# Reading the SarZ surface through mutations in a minibinder

The target was the HTH-type transcriptional regulator SarZ: MNEDFKQVNDQLVRVFNDILTIEETELKKSEFKDLSIKEMHTIEAIGLHDTKTTSEVAKNLSITVGTLTVAINNLVKKNYVERVRSKEDRRVVMLKLTNRGRLCYRVHQNFHKKMVEAALTDMGDEEKQALIKGLGSLHEFLKEFY

The starting design was an 88-residue helical minibinder: SSISAKAAIIALILYAAAPILEMSDNPELRLELGAFVLDFILKISGEEDLDDEDLLEILRELFGRRGFFSDDELREIVRAYREYRRRQ

The two are predicted to dock like this:
Amino acid sequence: MNEDFKQVNDQLVRVFNDILTIEETELKKSEFKDLSIKEMHTIEAIGLHDTKTTSEVAKNLSITVGTLTVAINNLVKKNYVERVRSKEDRRVVMLKLTNRGRLCYRVHQNFHKKMVEAALTDMGDEEKQALIKGLGSLHEFLKEFY
Amino acid sequence: SSISAKAAIIALILYAAAPILEMSDNPELRLELGAFVLDFILKISGEEDLDDEDLLEILRELFGRRGFFSDDELREIVRAYREYRRRQ
Repeated sequence: MNEDFKQVNDQLVRVFNDILTIEETELKKSEFKDLSIKEMHTIEAIGLHDTKTTSEVAKNLSITVGTLTVAINNLVKKNYVERVRSKEDRRVVMLKLTNRGRLCYRVHQNFHKKMVEAALTDMGDEEKQALIKGLGSLHEFLKEFY
Repeated sequence: SSISAKAAIIALILYAAAPILEMSDNPELRLELGAFVLDFILKISGEEDLDDEDLLEILRELFGRRGFFSDDELREIVRAYREYRRRQ
């Protein structure tokens, strides 16, 4: 294992774990401390303004509709999510964030933005291009897998 | 530095993938995504001649603390990584 790789790996492990720890800590300190990280990811998958079908959200999270339904039931009880019927087909259940869910979404998106900005501050153009390419590769992997 | 930038790039890719690793109950997707991440780490770091025990130790350091994968699953990711590389 070469020395530069070892240094990258050590920093990577530290940074990745620190990001996850800070995310959990900030959630627990917030007015949204009744949410798990998994419930936060569900809120993010629903999004701010449009409604989404249960199937669309389940696909975006790569879980079954059955698994998502359990998470949605809890989020409805906690007043982050509501179920609404589609105007086009009233048999279709759509998911929508409540006012509280939207506030939670905006606060957490601001955390993501600040973290990305901090990471980009010390990157040159080549590193930024590598990051964009890496995110693109992840996106294509996920699309083609499904 | 270049080292710090590489680590930040990889950490952000991992952070983008983490919701899927945490949420998904599709074992094939989880293992293939783990292999994708491992390949990305090695490509950005410029390292390709690691044996399976070295690869397993990298995965343990990244994923063992948070319970993303069991130790048996980490071994499966190494196998999936080798298959992924053969398809390249």

The site on SarZ was mostly helical and largely hydrophobic. The binder's first helix ran between target residues such as Leu12 and Phe16 and a stretch that included Met123, Leu131 and Leu138. Its second helix met target Phe141 and Phe145, and residues from its second and third helices gathered around target Phe5. Polar target residues, including Glu23, Glu24 and His41, supplied hydrogen bonds or charge pairing.

All structures and binding effects here are model predictions, and experiments might show something different. Each design was made from the best one so far, called the template, and compared with it.

## 1. A8K

With A8K, the design outperformed the starting sequence in silico. Binder Ala8, in the first helix, had only grazed target Met123. Lysine lay against target Ala119 and Met123 and formed a salt bridge with Asp122, although binder Ser4 lost its hydrogen bond to target Gln11.

Lysine probably suited this spot because its hydrocarbon stem can cover a nonpolar patch while its charged tip reaches a neighbouring acid. This design became the template.

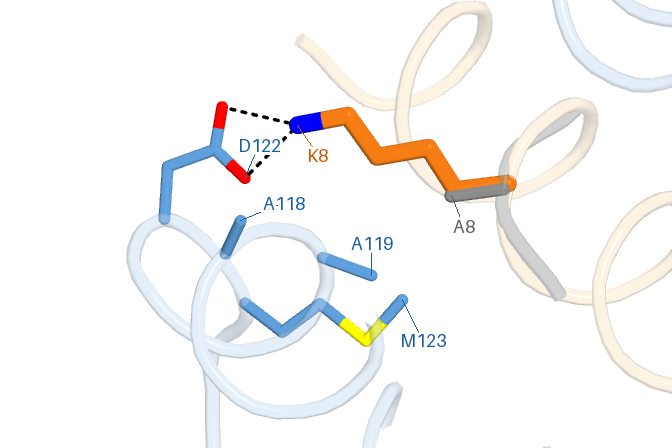
A8K, with the old side chain in gray, the new one in orange, and target Ala118, Ala119, Asp122 and Met123 in blue. Only one of the repeated predictions is pictured each time, with dashes for its possible hydrogen bonds; a bond that most other predictions lack is treated as absent in the text.

## 2. I13V + E32A

Predicted binding was stronger with I13V + E32A. In the first helix, Val13 kept isoleucine's contacts with target Gly134 and Leu135 and added Leu138. In the second, Ala32 met target Phe141 and Phe145, as glutamate had. Binder Ile9 also reached target Ala130, and binder Ser24 gained a hydrogen bond to the side chain of target Ser62.

The smaller valine may have let the helices settle together, and alanine may have spared the aromatic patch a charged neighbour. Their contributions could not be separated, and both joined the template.

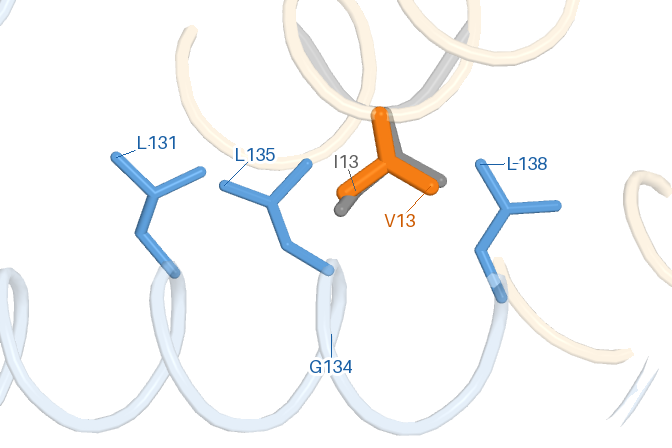
I13V beside target Leu131, Gly134, Leu135 and Leu138.

## 3. I3N + E48G

I3N + E48G ranked about level with the template. Binder Ile3, at the start of the first helix, had rested against target Gln7 and Val8. Asparagine kept the Val8 contact and hydrogen-bonded to Gln7, perhaps an even trade where water can compete for such bonds. Binder loop position 48 had no lasting target contact as either residue. Neither mutation was kept.

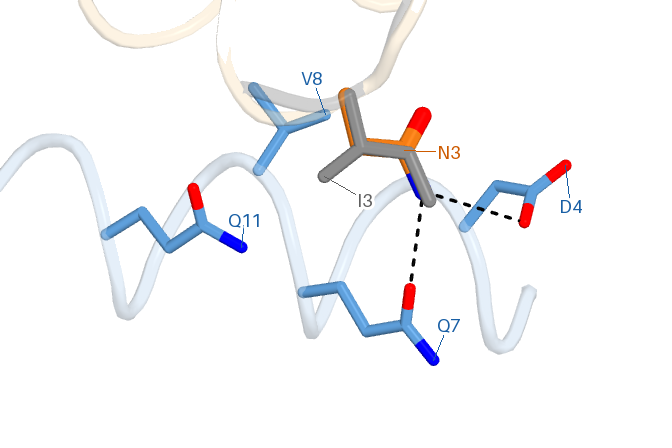
I3N with target Asp4, Gln7, Val8 and Gln11.

## 4. I3N + E61Q

Pairing the mutations I3N + E61Q left predicted binding essentially unchanged. Binder Asn3 again hydrogen-bonded to target Gln7. In the third helix, Glu61 had bonded to target Asn9 while sitting near the like charge of target Asp10. Glutamine preserved the bond, removed the charge and touched target Val13.

Elsewhere, binder Phe63 gained target Phe16, while binder Ile41 lost target Phe5. Relieving an apparent repulsion brought no net benefit in this pair, and the template stood.

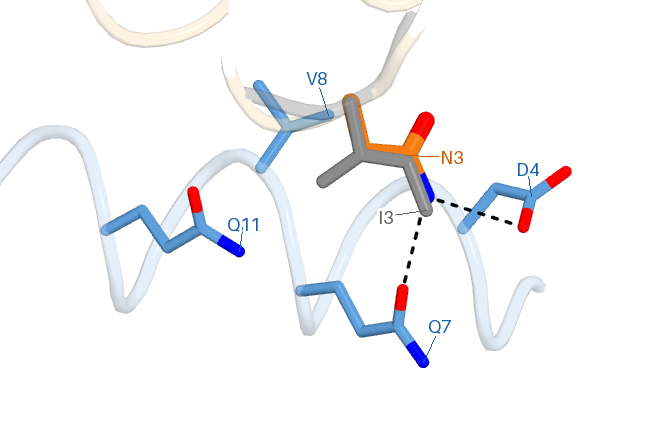
I3N near target Asp4, Gln7, Val8 and Gln11.

## 5. E48G

On its own, E48G made no appreciable difference to the ranking. Neither glutamate nor glycine engaged SarZ steadily from this loop. Binder Asp25 gained a hydrogen bond to the backbone of target Thr64, and binder Phe63 met target Phe16, without evident benefit. The mutation was dropped, and the result suggested that design 3 had not hidden two opposing effects.

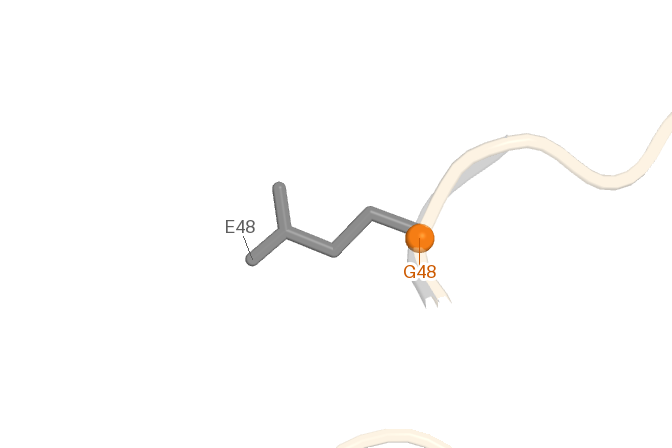
E48G, with no target residue close enough to be drawn.

## 6. L14F + R65K

The L14F + R65K design underperformed in silico and was set aside. Binder Phe14, in the first helix, contacted target Phe16 just as leucine had, while Lys65 gave up arginine's faint contact with target Asn17. Binder Tyr15 gained target Phe16, but binder Leu62 and Phe68 lost target Val13 and Leu20, respectively, and binder Ser24 lost its bond to the target Ser62 side chain.

The bulkier ring may have disturbed neighbouring packing, though the loop mutation could also have contributed.

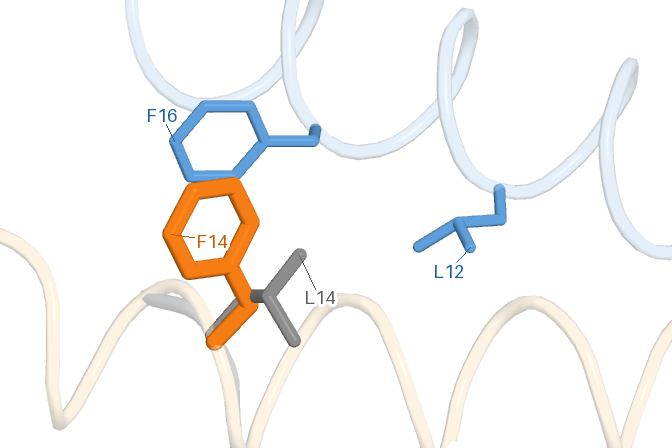
L14F beside target Leu12 and Phe16.

## 7. I3N + R65P

I3N + R65P was predicted to bind about as tightly as the template, which stayed in place. Binder Asn3 made its familiar bond to target Gln7, and Pro65 brushed target Asn17 as lightly as arginine had. Binder Lys8 slipped away from target Ala119. Proline restricts the backbone, but this peripheral loop position apparently accommodated it.

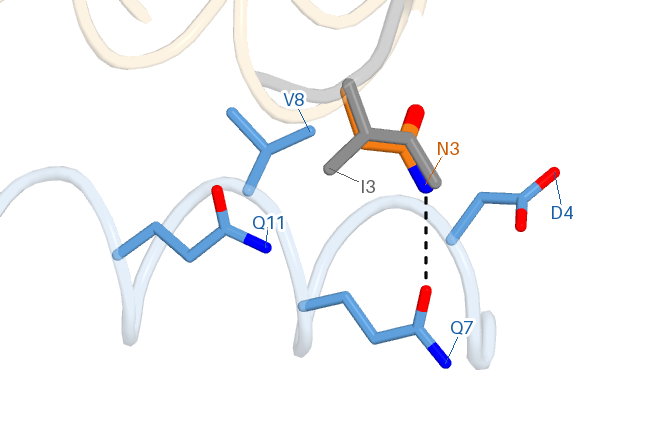
I3N alongside target Asp4, Gln7, Val8 and Gln11.

## 8. M23N + R66V

The ranking held roughly steady with M23N + R66V. Binder Met23, at the end of the first helix, had touched target Lys38, His41, Leu61 and Ile63, whereas asparagine retained only Lys38. Binder loop residue Arg66 had leaned on target Leu20 and formed a salt bridge with Glu24, whereas valine merely skimmed Phe16, Asn17 and Leu20.

Binder Glu22 also lost its bond to target His41. New hydrogen bonds from binder Asp25 to target Thr64 may have compensated, but the contacts did not readily explain why so much loss cost so little. Neither mutation was carried forward.

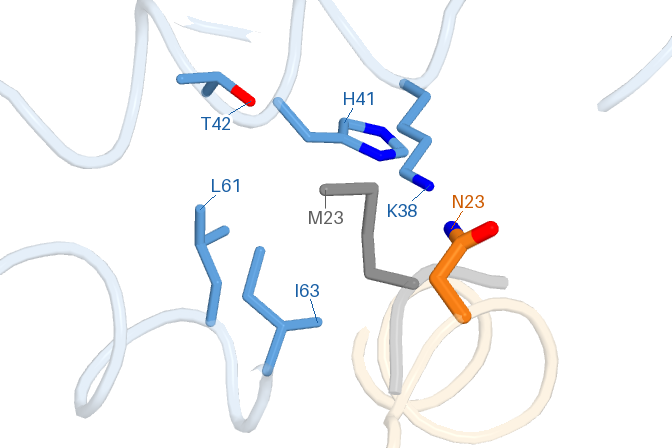
M23N among target Lys38, His41, Thr42, Leu61 and Ile63.

## 9. L12F + E47M

Predicted binding was weaker for L12F + E47M. Binder Leu12, in the first helix, had sat between target Ala119 and Leu131. Phenylalanine kept Ala119 but exchanged Leu131 for Ile19, Met115 and Val116, while binder Lys8 and Ile9 lost target Ala119 and Met123, respectively. In the binder loop, Met47 stayed against target Phe5 but lacked glutamate's hydrogen bond to target Asn2.

Crowding by the ring, the missing bond or both could have been responsible. The pair was discarded.

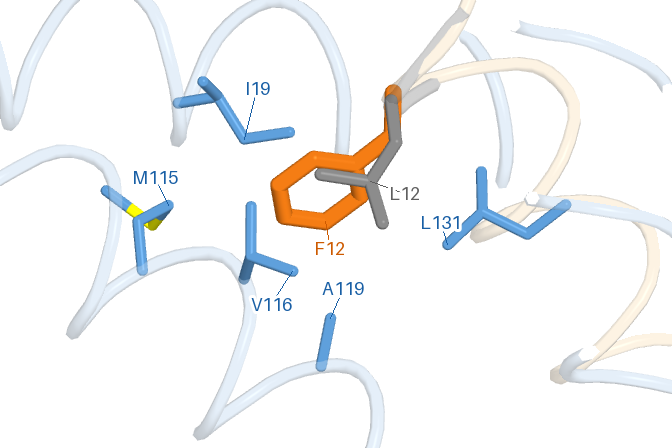
L12F with target Ile19, Met115, Val116, Ala119 and Leu131.

## 10. P19D + I58A

P19D + I58A ranked far lower and was rejected. In the template, Pro19 of the first helix lay against target His41, and Ile58 of the third against target Phe5. The mutant could not be placed reliably on SarZ, so its contacts were unknown.

Aspartate might have brought an unwelcome charge near target Glu23, and alanine might have left a hollow beside target Phe5, but both explanations remained conjecture.

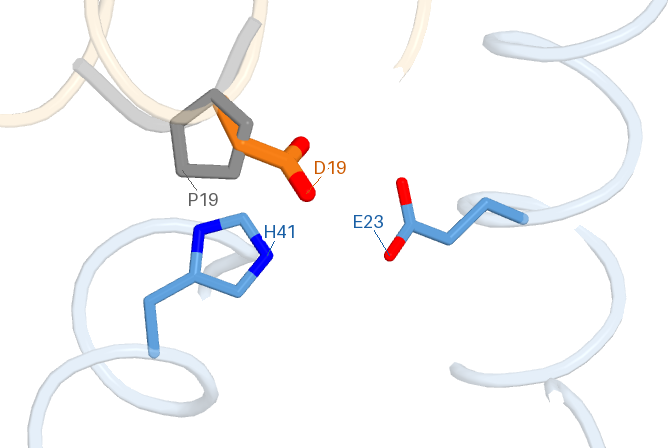
P19D with target Glu23 and His41.

## 11. D71E

D71E performed on a par with the template in silico and was not adopted. Position 71, in the binder's fourth helix, had no persistent contact with SarZ before or after. Lengthening an acidic side chain away from the interface presumably changed little that the target could sense.

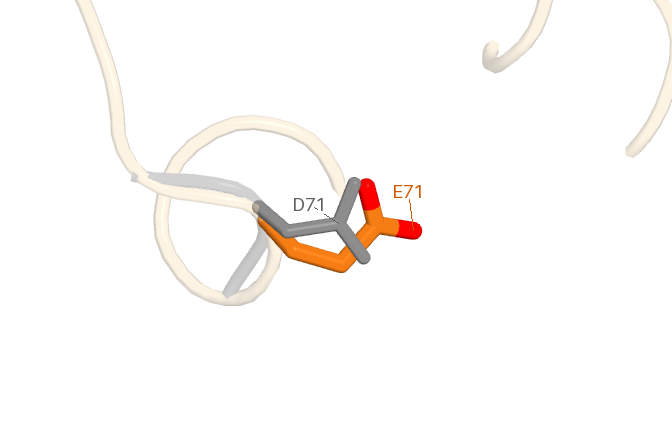
D71E, with no target residue near enough to appear.

## 12. A17W + R66K

The A17W + R66K design was predicted to bind far more weakly. Binder Ala17, in the first helix, had fitted against target Leu138. Tryptophan reached Leu142 as well, but binder Leu33 lost target Phe141 and binder Lys8 lost target Ala119. Binder Lys66 preserved arginine's contact with target Leu20 and its salt bridge to Glu24.

Since even valine had been tolerated at position 66 in design 8, tryptophan's bulk was the likelier cause, though it was not tested alone. The template was retained.

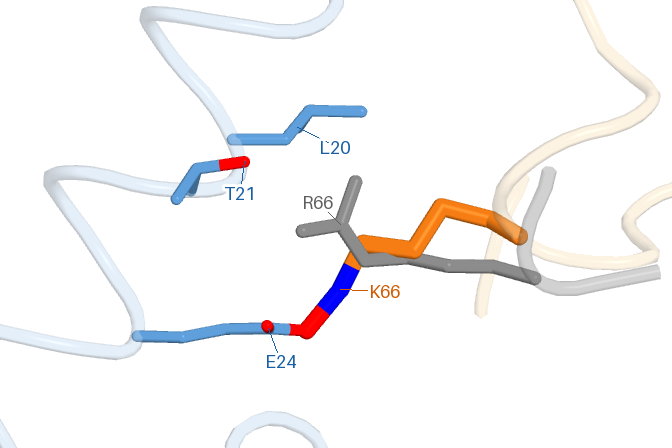
R66K beside target Leu20, Thr21 and Glu24.

## 13. S45L

S45L ranked lower than the template and was not kept. Binder Ser45, in the second helix, had touched target Phe5, and leucine extended to Val8 too. Meanwhile, binder Lys6 lost target Val8 and binder Ile41 lost target Phe5. The larger side chain seemed to win its place by displacing neighbours from the same surface.

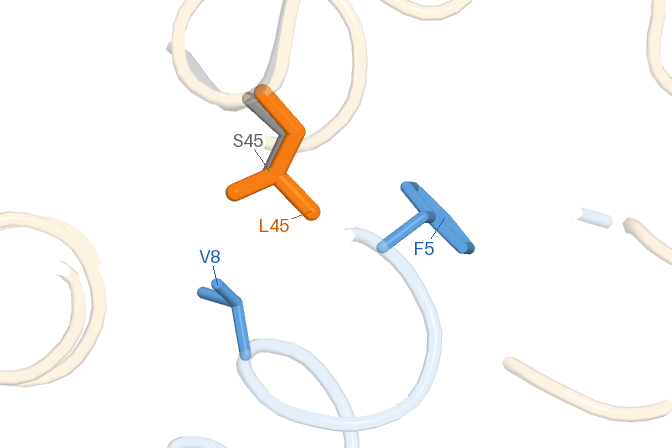
S45L next to target Phe5 and Val8.

## 14. I3D + V13T

With I3D + V13T, the binder underperformed in silico. Its Asp3 kept target Val8 but lost Gln7, and its Thr13 kept target Leu138 but lost Gly134 and Leu135. Binder Lys8 and Ile9 also parted from target Ala119 and Met123, respectively.

Threonine resembles valine in shape, but its hydroxyl may have been costly to bury on a nonpolar surface. Aspartate near target Asp4 could also have hurt. Both mutations were left behind.

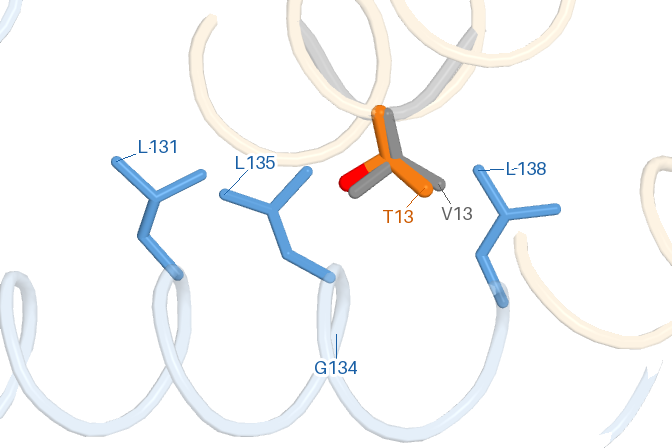
V13T with target Leu131, Gly134, Leu135 and Leu138.

## 15. Y84R

Predicted binding stayed much the same after Y84R. Tyr84, in the binder's fourth helix, had no stable target contact, and arginine only just reached target Phe141. Binder Ser24 lost its bond to the target Ser62 side chain, suggesting that this bond mattered little. The template did not change.

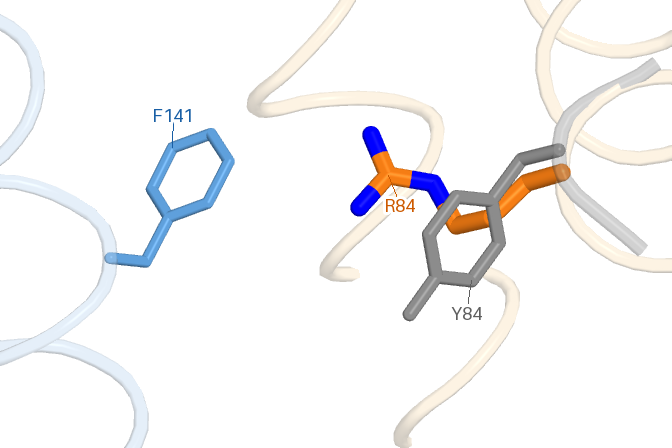
Y84R and target Phe141.

## 16. R65T

R65T ranked alongside the template and did not replace it. Threonine, like arginine, made only glancing contact with target Asn17. This tolerance, together with the earlier proline result, made L14F the more plausible source of the decline in design 6.

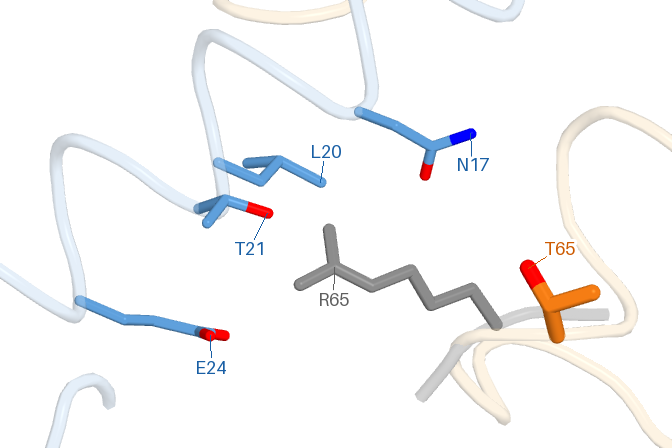
R65T near target Asn17, Leu20, Thr21 and Glu24.

## 17. E28Q

The E28Q design roughly matched the template in silico. Binder Glu28, in the second helix, had been at the fringe of target Phe145, and glutamine held no consistent contact. The charge seemed unimportant at so marginal a position, and the mutation was not retained.

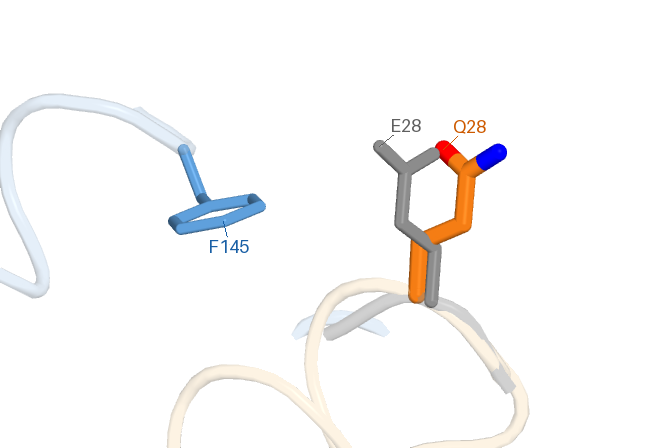
E28Q with target Phe145.

## 18. F40H

F40H was predicted to bind more weakly, leaving the template as it was. Binder Phe40, in the second helix, had lain over target Gly134, which histidine scarcely reached. Glycine leaves a shallow patch on a helix that a broad nonpolar ring can cover, and the smaller, more polar histidine probably covered it less well.

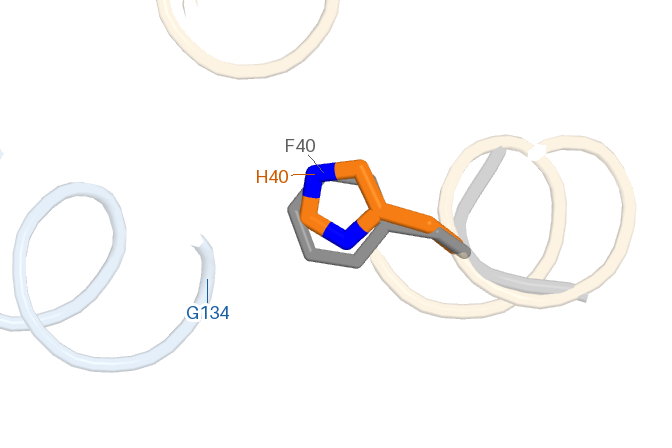
F40H beside target Gly134.

## The final design and what SarZ wants from a binder

The best overall was design 2, carrying A8K + I13V + E32A. It ranked higher than the starting design, and its interface was predicted with confidence.

Its sequence was: SSISAKAKIIALVLYAAAPILEMSDNPELRLALGAFVLDFILKISGEEDLDDEDLLEILRELFGRRGFFSDDELREIVRAYREYRRRQ

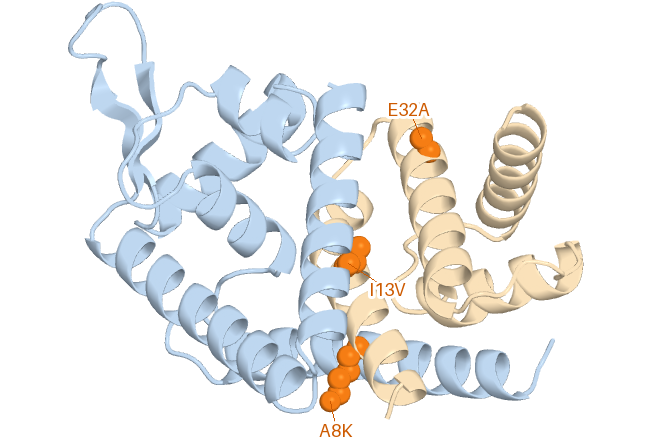
The whole final complex, with the target in pale blue, the binder in pale orange and the side chains that differ from the start as orange spheres.

The predictions favored a closely fitted hydrophobic face on the binder's first helix, with leucines at positions 12 and 14, valine at 13 and alanine at 17. Binder Tyr15 added hydrogen bonds to target Glu23 and His112, though it was never varied. The only gain traced to a single mutation came from lysine at binder position 8, which crossed target Ala119 and Met123 to reach Asp122.

On the second helix, the predictions favored Phe40 over target Gly134, a small Ser45 beside target Phe5 and, together with binder Val13, Ala32 against target Phe141 and Phe145. Binder Pro19 and Ile58 looked worth preserving, since replacing both caused a large drop. Binder positions 28, 48, 65, 71 and 84 accepted changes without benefit.

Above all, the predictions argued against extra bulk where the surfaces already met. Leucine at binder position 45 ranked lower, as did the pairs containing a large aromatic residue at 12, 14 or 17, even when the new side chain touched more of SarZ. They also disfavored designs with more polar residues facing target Gly134 and Leu135. What they favored was nonpolar side chains sized to the available space, with a charge placed where it could reach an opposite one.